# Step by step at a charged, greasy patch: a nanobody against HigA

## The starting design

The target is killer suppression protein HigA from Parcubacteria group; the sequence shown may be one domain of it.

Target sequence: MEISFKNQRAKEFYQSESALTGKYGVQMARKIGQRISELQAARTPQQLPRGARFHEHSGRREELFSVDLVHPRRLIVLPTCSYESWVEITSVQIYEVMDPH

The binder is a nanobody, a single antibody domain that reaches its target mainly through three loops, CDR1, CDR2 and CDR3.

Starting binder sequence: QVQLVESGGGLVQPGGSLRLSCAASGISSDIVYAGWYRQAPGKQRELVARSIGDKVLNYADSVKGRFTISRDNDKSTVYLQMNSLKPEDTAVYYCNILARALSSGDFERSWGQGTQVTVSS

Folding the sequences together gives this model.
């Protein structure tokens, strides 16, 4: 999928293993890098590993999507293309690391 | 909770211009998603303009080159500049916003109540 970031600072942050390690630790930094690489390699979310658990949030969070990081954290991604079904998504913006609760 | 105040609608002659505003309150983040939708009598609601972050994703074909979506994050406000208005643009216009709510710290999608735009000769 085509990958974008909120701004240049976010792009530099998510592309820097050392910056990610400094903020989240080694295990999280590796998982974030792994998930971003998987998102880049997949044409659509159907090609993501099942362990990534790509899904749309429900209710008030509709149109937010996530992939799993180190439990309980998730990587929030936003579709940046038109789609009717999630299987049609071909581009996403990396938005943030979130602890759902 | 997030509250939206829409303004800028009204009656205008064909070829005229209007600027719609949608001011969000009760948010703790920049606006993530912003959309303008419209519904004419007897028709289904349609997407007019959509943006995510600083990116404009699409305009409806019927408004391309005439309408511009924009935002001011410092004011938590989304705009729709409508130029070269036509009678076919007559509808109730709704804003839709996704942002974090101050009250919960969680993402919340909100709809405006709608503002009437009438283009009549």
């Amino acid at each position: 999928m085509e990958i974008s970031f909120k701004n240049q600072r976010a792009k530099e942050f998510y592309q820097s293993e050392s910056a990610l390690t400094g903020k989240y630790g080694v295990q999280m930094a590796r998982k974030i890098g792994q998930r971003i690489s998987e998102l880049q390699a997949a044409r659509t979310p159907q090609q993501l590993p099942r362990g990534a658990r790509f899904h749309e949030h429900s209710g008030r969070r509709e149109e937010l999507f996530s992939v799993d990081l180190v439990h309980p954290r998730r990587l929030i991604v936003l579709p940046t293309c038109s789609y009717e079904s999630w299987v049609e998504i071909t581009s996403v913006q990396i938005y943030e690391v979130m602890d759902p609760h | 909770q997030v509250q939206l105040v829409e303004s800028g609608g009204g009656l205008v002659q064909p070829g005229g211009s209007l600027r719609l505003s949608c001011a969000a309150s009760g948010i703790s983040s920049d606006i993530v998603y912003a959309g303008w939708y419209r519904q004419a009598p007897g028709k289904q609601r349609e997407l007019v303009a959509r943006s995510i972050g600083d990116k404009v994703l699409n305009y409806a074909d019927s408004v391309k080159g005439r309408f511009t979506i924009s935002r001011d994050n410092d004011k938590s406000t989304v705009y729709l500049q409508m130029n070269s208005l036509k009678p076919e643009d007559t509808a109730v216009y709704y804003c839709n916003i996704l942002a974090r709510a101050l009250s919960s710290g969680d993402f919340e999608r909100s709809w405006g109540q709608g503002t009437q735009v009438t283009v009549s000769s």

Residues are numbered in order along each chain, not by an antibody scheme. Structures and binding outcomes alike are computational predictions: each swap is judged from a predicted complex and the score of its interface, and nothing here is measured in the lab.

The target site combines strand residues, including L78, P79, Q93, Y95, E96 and M98, with two loop stretches, R60 to L64 and T80 to Y83. Greasy and charged side chains sit close together here. In CDR1, the binder's D30 forms a salt bridge with target K6, V32 lies against L78 and Y95, and Y33 against E63. In CDR2, R50 pairs with E63, I52 covers L78 and L57 meets T80. CDR3 supplies the rest: L98 rests on L64, R100 pairs with E96, D106 with R61, and E108 with R60. F107 sits among L64, Y95, E96 and M98, while R109 bonds backbone to backbone with R60 and pairs with E63.

## Step 1: I52L/N58Q

Both swaps are in CDR2. I52 packs against target L78, and N58 only grazes S82. Leucine is the same size as isoleucine but branches further from the backbone; glutamine is asparagine with a longer reach.

The pair is expected to be a stronger binder than the starting design, and it becomes the best design so far. L52 now covers Q93 as well as L78, and Q58 hydrogen-bonds to S82. D30's salt bridge with K6 and V32's contact with L78 are lost along the way. A plausible reason for the gain is that both new side chains reach more of the target, though the two are not separated.

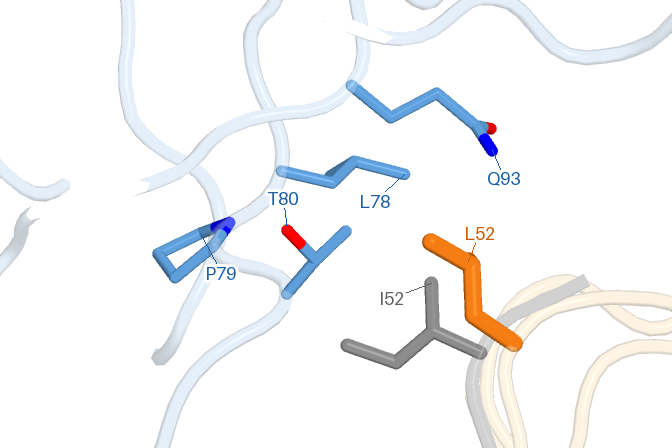
Close-up of I52L, with the old side chain in gray, the new one in orange and target residues L78, P79, T80 and Q93 in blue. Throughout, dashed lines are the polar contacts of just the one model drawn; the text counts only contacts that most of the models share.

## Step 2: L52R/R109K

L52, in CDR2, packs on target L78 and Q93. R109, late in CDR3, bonds backbone to backbone with R60, uses its side chain to hydrogen-bond to the backbone of E62, and packs on and pairs with E63. The first swap puts a charge in place of a greasy side chain; the second keeps the positive charge.

Predicted affinity decreases, so L52 and R109 stay. R52 finds partners, a salt bridge with E63 and a hydrogen bond to Y83, but leaves L78. K109 keeps the backbone bond and pairs with both E62 and E63. Elsewhere, Q58 loses its bond to S82 and F107 its contact with E96. Perhaps the new charge pays less than the greasy contact it replaces, but the swaps came together.

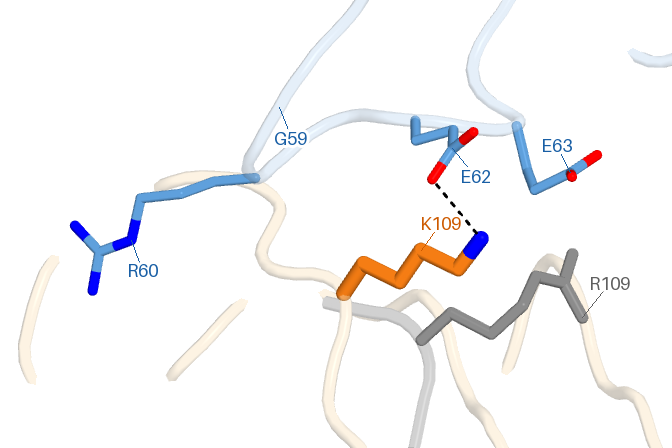
Close-up of R109K with target residues G59, R60, E62 and E63.

## Step 3: F107Y/R109K

The lysine at 109 returns, this time beside a change at 107. In the best design so far, F107 in CDR3 packs on target L64, Y95 and E96, and R109 has the contacts described in step 2. Tyrosine keeps the aromatic ring of phenylalanine and adds a hydroxyl.

This combination is predicted to be beneficial and becomes the best design so far. Y107 keeps its neighbors, touches M98 too, and gains a hydrogen bond to E96. K109 holds on to its backbone bond with R60 and its salt bridge with E63. The likely gain is a polar group that can satisfy E96 without giving up the ring. K109 is at least tolerated in this company, which casts some suspicion on L52R in the previous step.

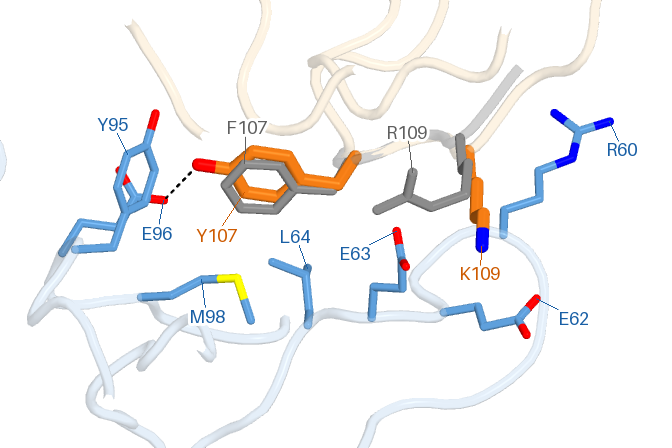
Close-up of F107Y and R109K with target residues R60, E62, E63, L64, Y95, E96 and M98.

## Step 4: Y33F/R100Y

In CDR1, Y33 packs on target E63 and L78, and its side chain hydrogen-bonds to the backbone of P79. In CDR3, R100 forms a salt bridge with E96. One swap removes a hydroxyl, the other a positive charge.

The double swap is expected to be a weaker binder and is dropped. F33 still packs on E63 and L78 but has no bond to P79, and Y100 makes no lasting contact with the target. Each swap costs a polar interaction, which probably explains the drop, though not how it divides between them.

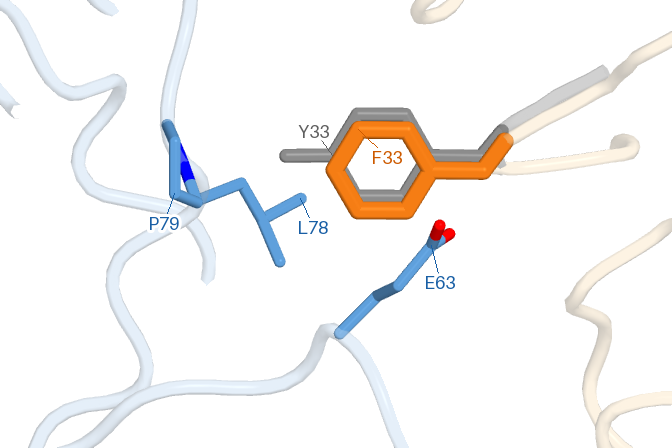
Close-up of Y33F with target residues E63, L78 and P79.

## Step 5: L52H/D106G

L52 again covers target L78 and Q93. D106, in CDR3, forms a salt bridge with R61. Histidine is a polar aromatic; glycine has no side chain at all.

Predicted affinity falls sharply, and the best design so far is unchanged. H52 is not idle: it packs on T80, Q93 and Y95 and hydrogen-bonds to Y95. But it gives up L78, G106 leaves R61 without its partner, and Y107 loses its bond to E96. The missing charge at 106 is a likely part of the cost, with the share due to H52 unknown.

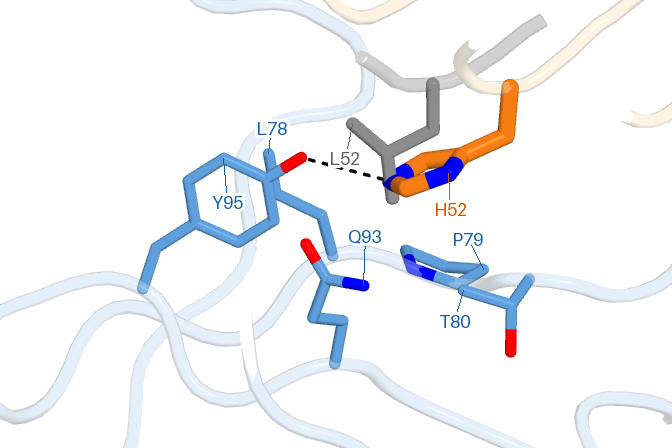
Close-up of L52H with target residues L78, P79, T80, Q93 and Y95.

## Step 6: Y33L/Y107E

Both tyrosines change at once. Y33 packs on target E63 and L78 and bonds to the backbone of P79; Y107 sits among L64, Y95, E96 and M98 and hydrogen-bonds to E96. Leucine is greasy but has no hydroxyl, and glutamate brings a negative charge.

The result is predicted to be strongly deleterious, and both tyrosines stay. L33 only brushes E63 and L78. E107 keeps Y95, with packing and a hydrogen bond, but now lies near E96, and L52 loses L78. Two negative charges close together should repel, a probable contributor here.

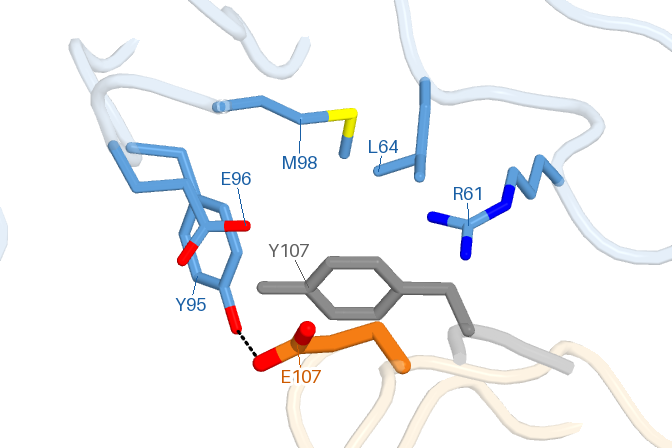
Close-up of Y107E with target residues R61, L64, Y95, E96 and M98.

## Step 7: D30K/S103R/S104T

D30, in CDR1, now just skims target K6. S103 and S104, in CDR3, touch nothing on the target steadily. The swaps reverse a charge at 30, add one at 103 and make a small change at 104.

This triple is expected to be a weaker binder, so it is not carried forward. K30 hardly meets Y95, and R103 and T104 remain without contacts. The visible losses are elsewhere: R50 gives up its salt bridge with E63 for a bond to the backbone of Y83, and Y33 loses both L78 and P79. Why these swaps would disturb those residues is not clear from the contacts.

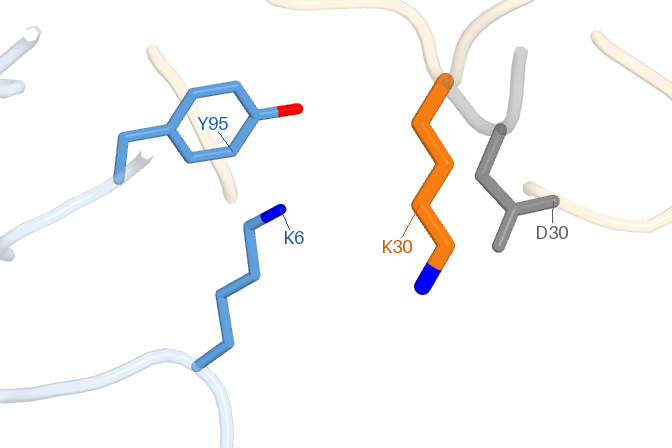
Close-up of D30K with target residues K6 and Y95.

## Step 8: L52I/L98F

This step returns position 52 to the isoleucine of the starting design, where L52 now packs on target L78 and Q93. L98, in CDR3, rests on L64, and phenylalanine is a bulkier greasy replacement.

Predicted affinity drops by a large margin, and both leucines remain. The model does not settle on a binding position that can be trusted, so no new contacts can be read. The larger ring at 98 may not fit, but that is a guess, and I52 could share the blame.

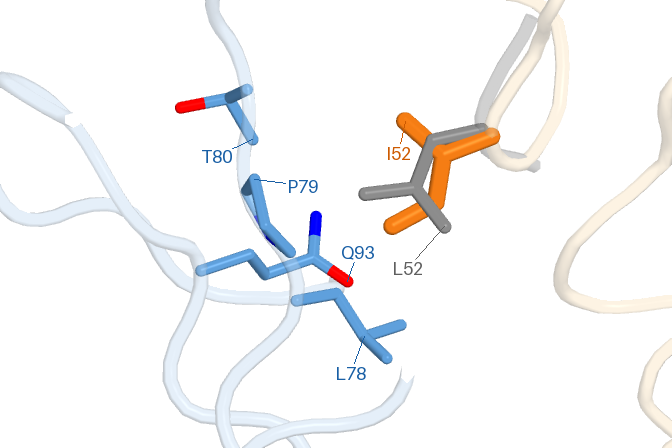
Close-up of L52I with target residues L78, P79, T80 and Q93.

## Step 9: R50Y/R100Q/Y107R

Three contact residues change together. R50 pairs with target E63, R100 pairs with E96, and Y107 packs on L64, Y95, E96 and M98 while bonding to E96. Two positive charges go, and one arrives where an aromatic ring was.

The triple is expected to be a far weaker binder, and the best design so far stands. Again the prediction offers no dependable placement. Losing two salt-bridge partners for acidic target residues is a reasonable suspect, and an arginine at 107 evidently does not make up for it.

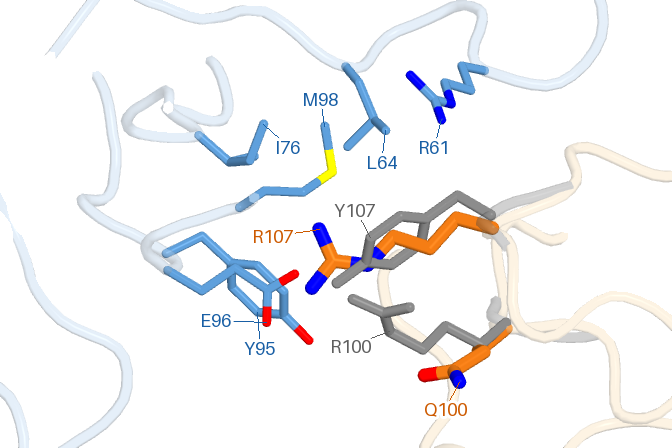
Close-up of Y107R and R100Q, the variant laid onto the earlier design's pose, with target residues R61, L64, I76, Y95, E96 and M98.

## Step 10: D30G/Y33F/D106I

D30 skims target K6, Y33 packs on E63 and L78 and bonds to the backbone of P79, and D106 pairs with R61. The swaps remove two negative charges and a hydroxyl.

The outcome is predicted to be strongly deleterious, and none of the three is kept. F33 packs well, on E63, L78 and P79, but cannot make the hydrogen bond. G30 and I106 have no steady contact. Isoleucine cannot answer the charge of R61, which probably matters, although three changes are mixed here.

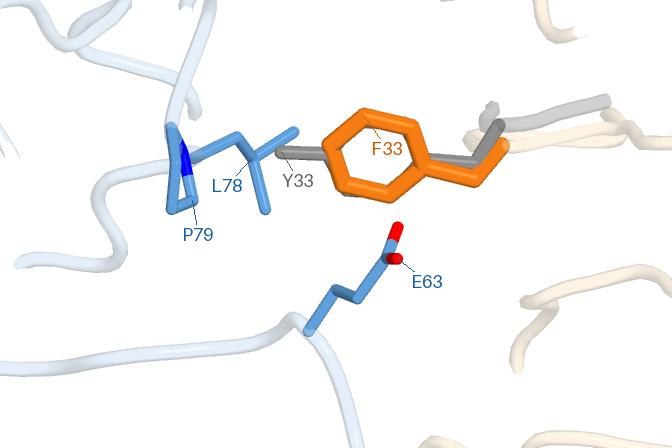
Close-up of Y33F with target residues E63, L78 and P79.

## Step 11: L57Q/D106E

L57, in CDR2, packs on target T80; D106 pairs with R61. Glutamine is polar where leucine is greasy, while glutamate keeps the charge of aspartate on a longer side chain.

Predicted affinity decreases, and the best design so far is retained. E106 still makes the salt bridge with R61, but Q57 has no steady contact, and the whole binder shifts. In the new position R50 loses E63 and Y33 loses L78 and P79, while L52 gains P79 and Y83. With the charge pair at 106 intact, the lost greasy contact at 57 is one candidate cause; the longer acid is another.

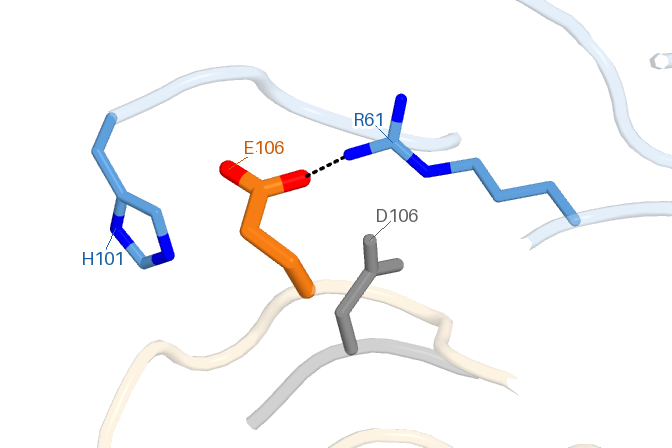
Close-up of D106E with target residues R61 and H101.

## Step 12: D30K/K55E/A101D

D30 skims target K6. K55, in CDR2, and A101, in CDR3, have no steady contact with the target. Lysine at 30 was last seen with R103 and T104; here it comes with two new negative charges.

This triple is predicted to be beneficial and becomes the best design so far. The contacts do not explain why. K30 sits near K6, a pairing of like charges that should not help, E55 only grazes Q93, and D101 touches nothing. R100 now packs on E96, while Y107 no longer packs there. The gain belongs to the set, and no single member can claim it.

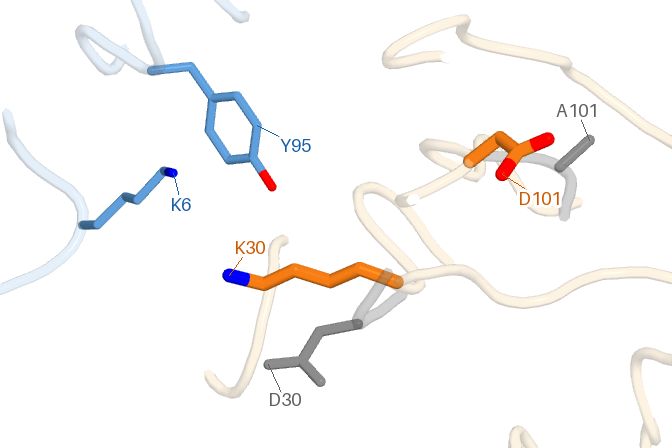
Close-up of D30K and A101D with target residues K6 and Y95.

## Step 13: D106Y/K109S

D106 pairs with target R61. K109 bonds backbone to backbone with R60, packs on E62 and forms a salt bridge with E63. Both swaps replace a charged side chain with an uncharged one.

The pair is expected to be a much weaker binder and goes no further. The model finds no reliable position for it, so the contacts cannot be compared. The loss of two opposite-charge pairs is the simplest explanation available.

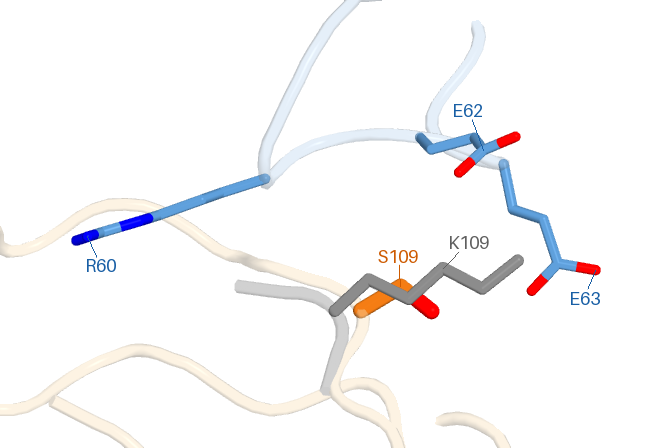
Close-up of K109S, the variant laid onto the earlier design's pose, with target residues R60, E62 and E63.

## Step 14: L57Q/R100N

L57 packs on target T80, and R100 both packs on E96 and pairs with it. Glutamine at 57 appears again, now beside an asparagine that is shorter than arginine and uncharged.

Predicted affinity falls steeply, and L57 and R100 stay. Q57 merely grazes S82, and N100 has no steady contact. V56 and Q58 pick up packing on T80 and S82, but Y33 loses its bond to P79 and L52 its contact with L78. The unpaired E96 likely accounts for part of the damage.

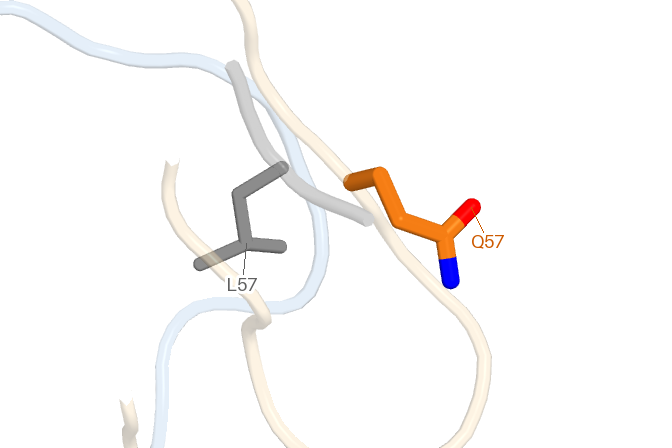
Close-up of L57Q, the old binder laid onto the new pose, with no target residue close enough to be drawn.

## Step 15: S103R/S104T

These two CDR3 swaps return without a change at position 30. Neither serine has a steady contact with the target.

The pair is predicted to be neutral, and the best design so far is kept as it was. R103 and T104 make no steady contact either, which fits a site away from the interface. It also hints that the decline in step 7 owes more to D30K in that earlier setting, or to the combination, than to these two alone.

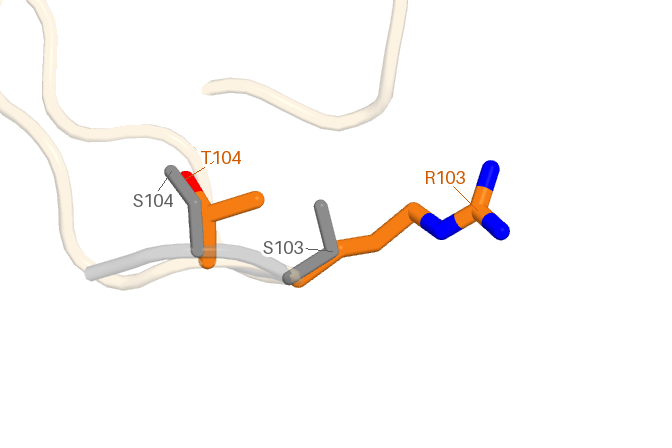
Close-up of S104T and S103R, with no target residue close enough to be drawn.

## Step 16: L52I/Y107I

L52 packs on target L78 and Q93. Y107 packs on L64, Y95 and M98 and hydrogen-bonds to E96. Both positions receive isoleucine, greasy but neither aromatic nor polar.

The double swap is expected to be a weaker binder and is set aside. I52 keeps L78 and trades Q93 for T80. I107 is left with Y95 alone, and R100 no longer packs on E96. The smaller side chain at 107, with no polar group for E96, is a likely reason, though I52 may add to it.

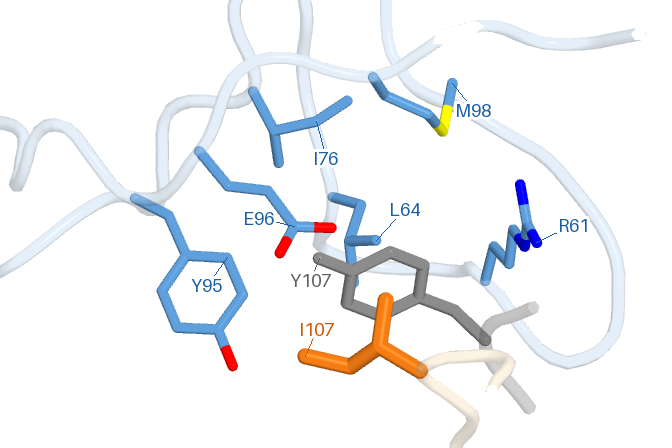
Close-up of Y107I with target residues R61, L64, I76, Y95, E96 and M98.

## Step 17: V32I/Y33P/K109S

V32, in CDR1, packs on target Y95. Y33 holds E63, L78 and the backbone of P79, and K109 holds R60, E62 and E63. The first swap is a mild enlargement, the second puts in a rigid proline, and the third removes a charge.

Predicted affinity falls by a wide margin, so the best design so far is not replaced. I32 still packs on Y95, but P33 has no steady contact. S109 keeps the backbone bond with R60 and bonds to the backbone of E62, yet cannot pair with E63. Losing the tyrosine's contacts and the lysine's charge together probably hurts most.

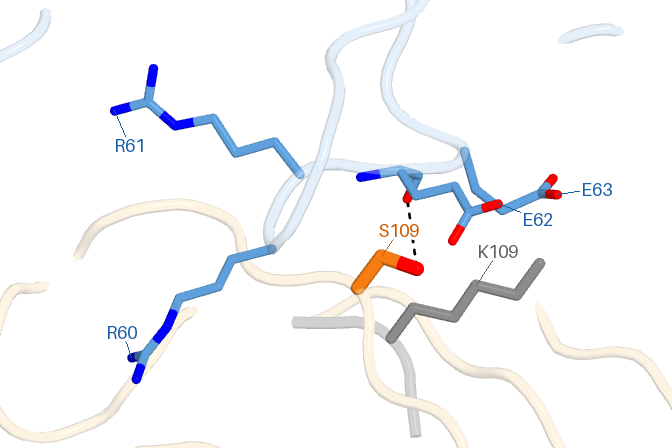
Close-up of K109S with target residues R60, R61, E62 and E63.

## The design that stands at the end

The best design overall is the one from step 12. It differs from the start by D30K, I52L, K55E, N58Q, A101D, F107Y and R109K, and is expected to be a far stronger binder than the starting design.

Final binder sequence: QVQLVESGGGLVQPGGSLRLSCAASGISSKIVYAGWYRQAPGKQRELVARSLGDEVLQYADSVKGRFTISRDNDKSTVYLQMNSLKPEDTAVYYCNILARDLSSGDYEKSWGQGTQVTVSS

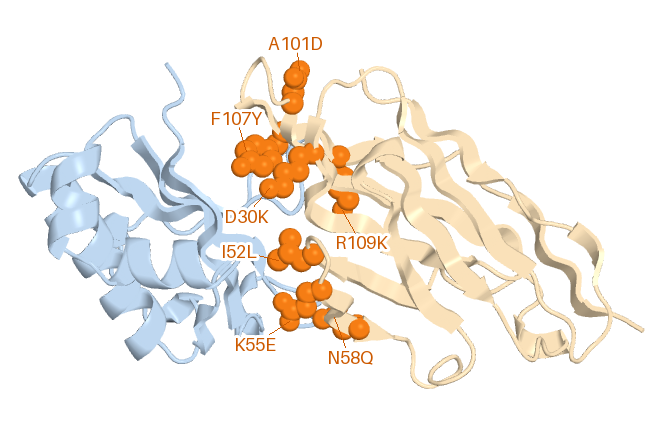
The whole final complex, with the target in pale blue, the binder in pale orange and the side chains that differ from the start as orange spheres.

## What this target wants from a binder

The predictions favor matching the site's charges while keeping its greasy surface covered. Target E63 and E96 call for positive partners: R50 and K109 serve the first, R100 the second. Every variant that removes one of these charges fares worse, though always alongside other swaps. Target R61 wants an acid at 106. Glycine, isoleucine and tyrosine there all sit in designs that fall far; glutamate keeps the salt bridge, but its one trial also declines.

Position 107 favors a tyrosine, a ring for L64, Y95 and M98 with a hydroxyl for E96. Glutamate, arginine and isoleucine all appear in weaker designs. Position 33 also favors tyrosine, since phenylalanine keeps the packing but loses the bond to P79, and leucine and proline lose more.

In CDR2, leucine at 52 suits L78 and Q93 better than the arginine, histidine or isoleucine tried, and leucine at 57 looks preferable to glutamine. Neither position is tested alone. Positions 103 and 104 appear free to vary, at least for the pair tried. Lysine at 30 depends on its company, helping in one set and not in another, and its place near K6 gives no reason to credit it.

The predictions advise against burying a new charge where a greasy or aromatic side chain works, against placing an acid near E96, and against leaving E63, E96 or R61 without an opposite charge.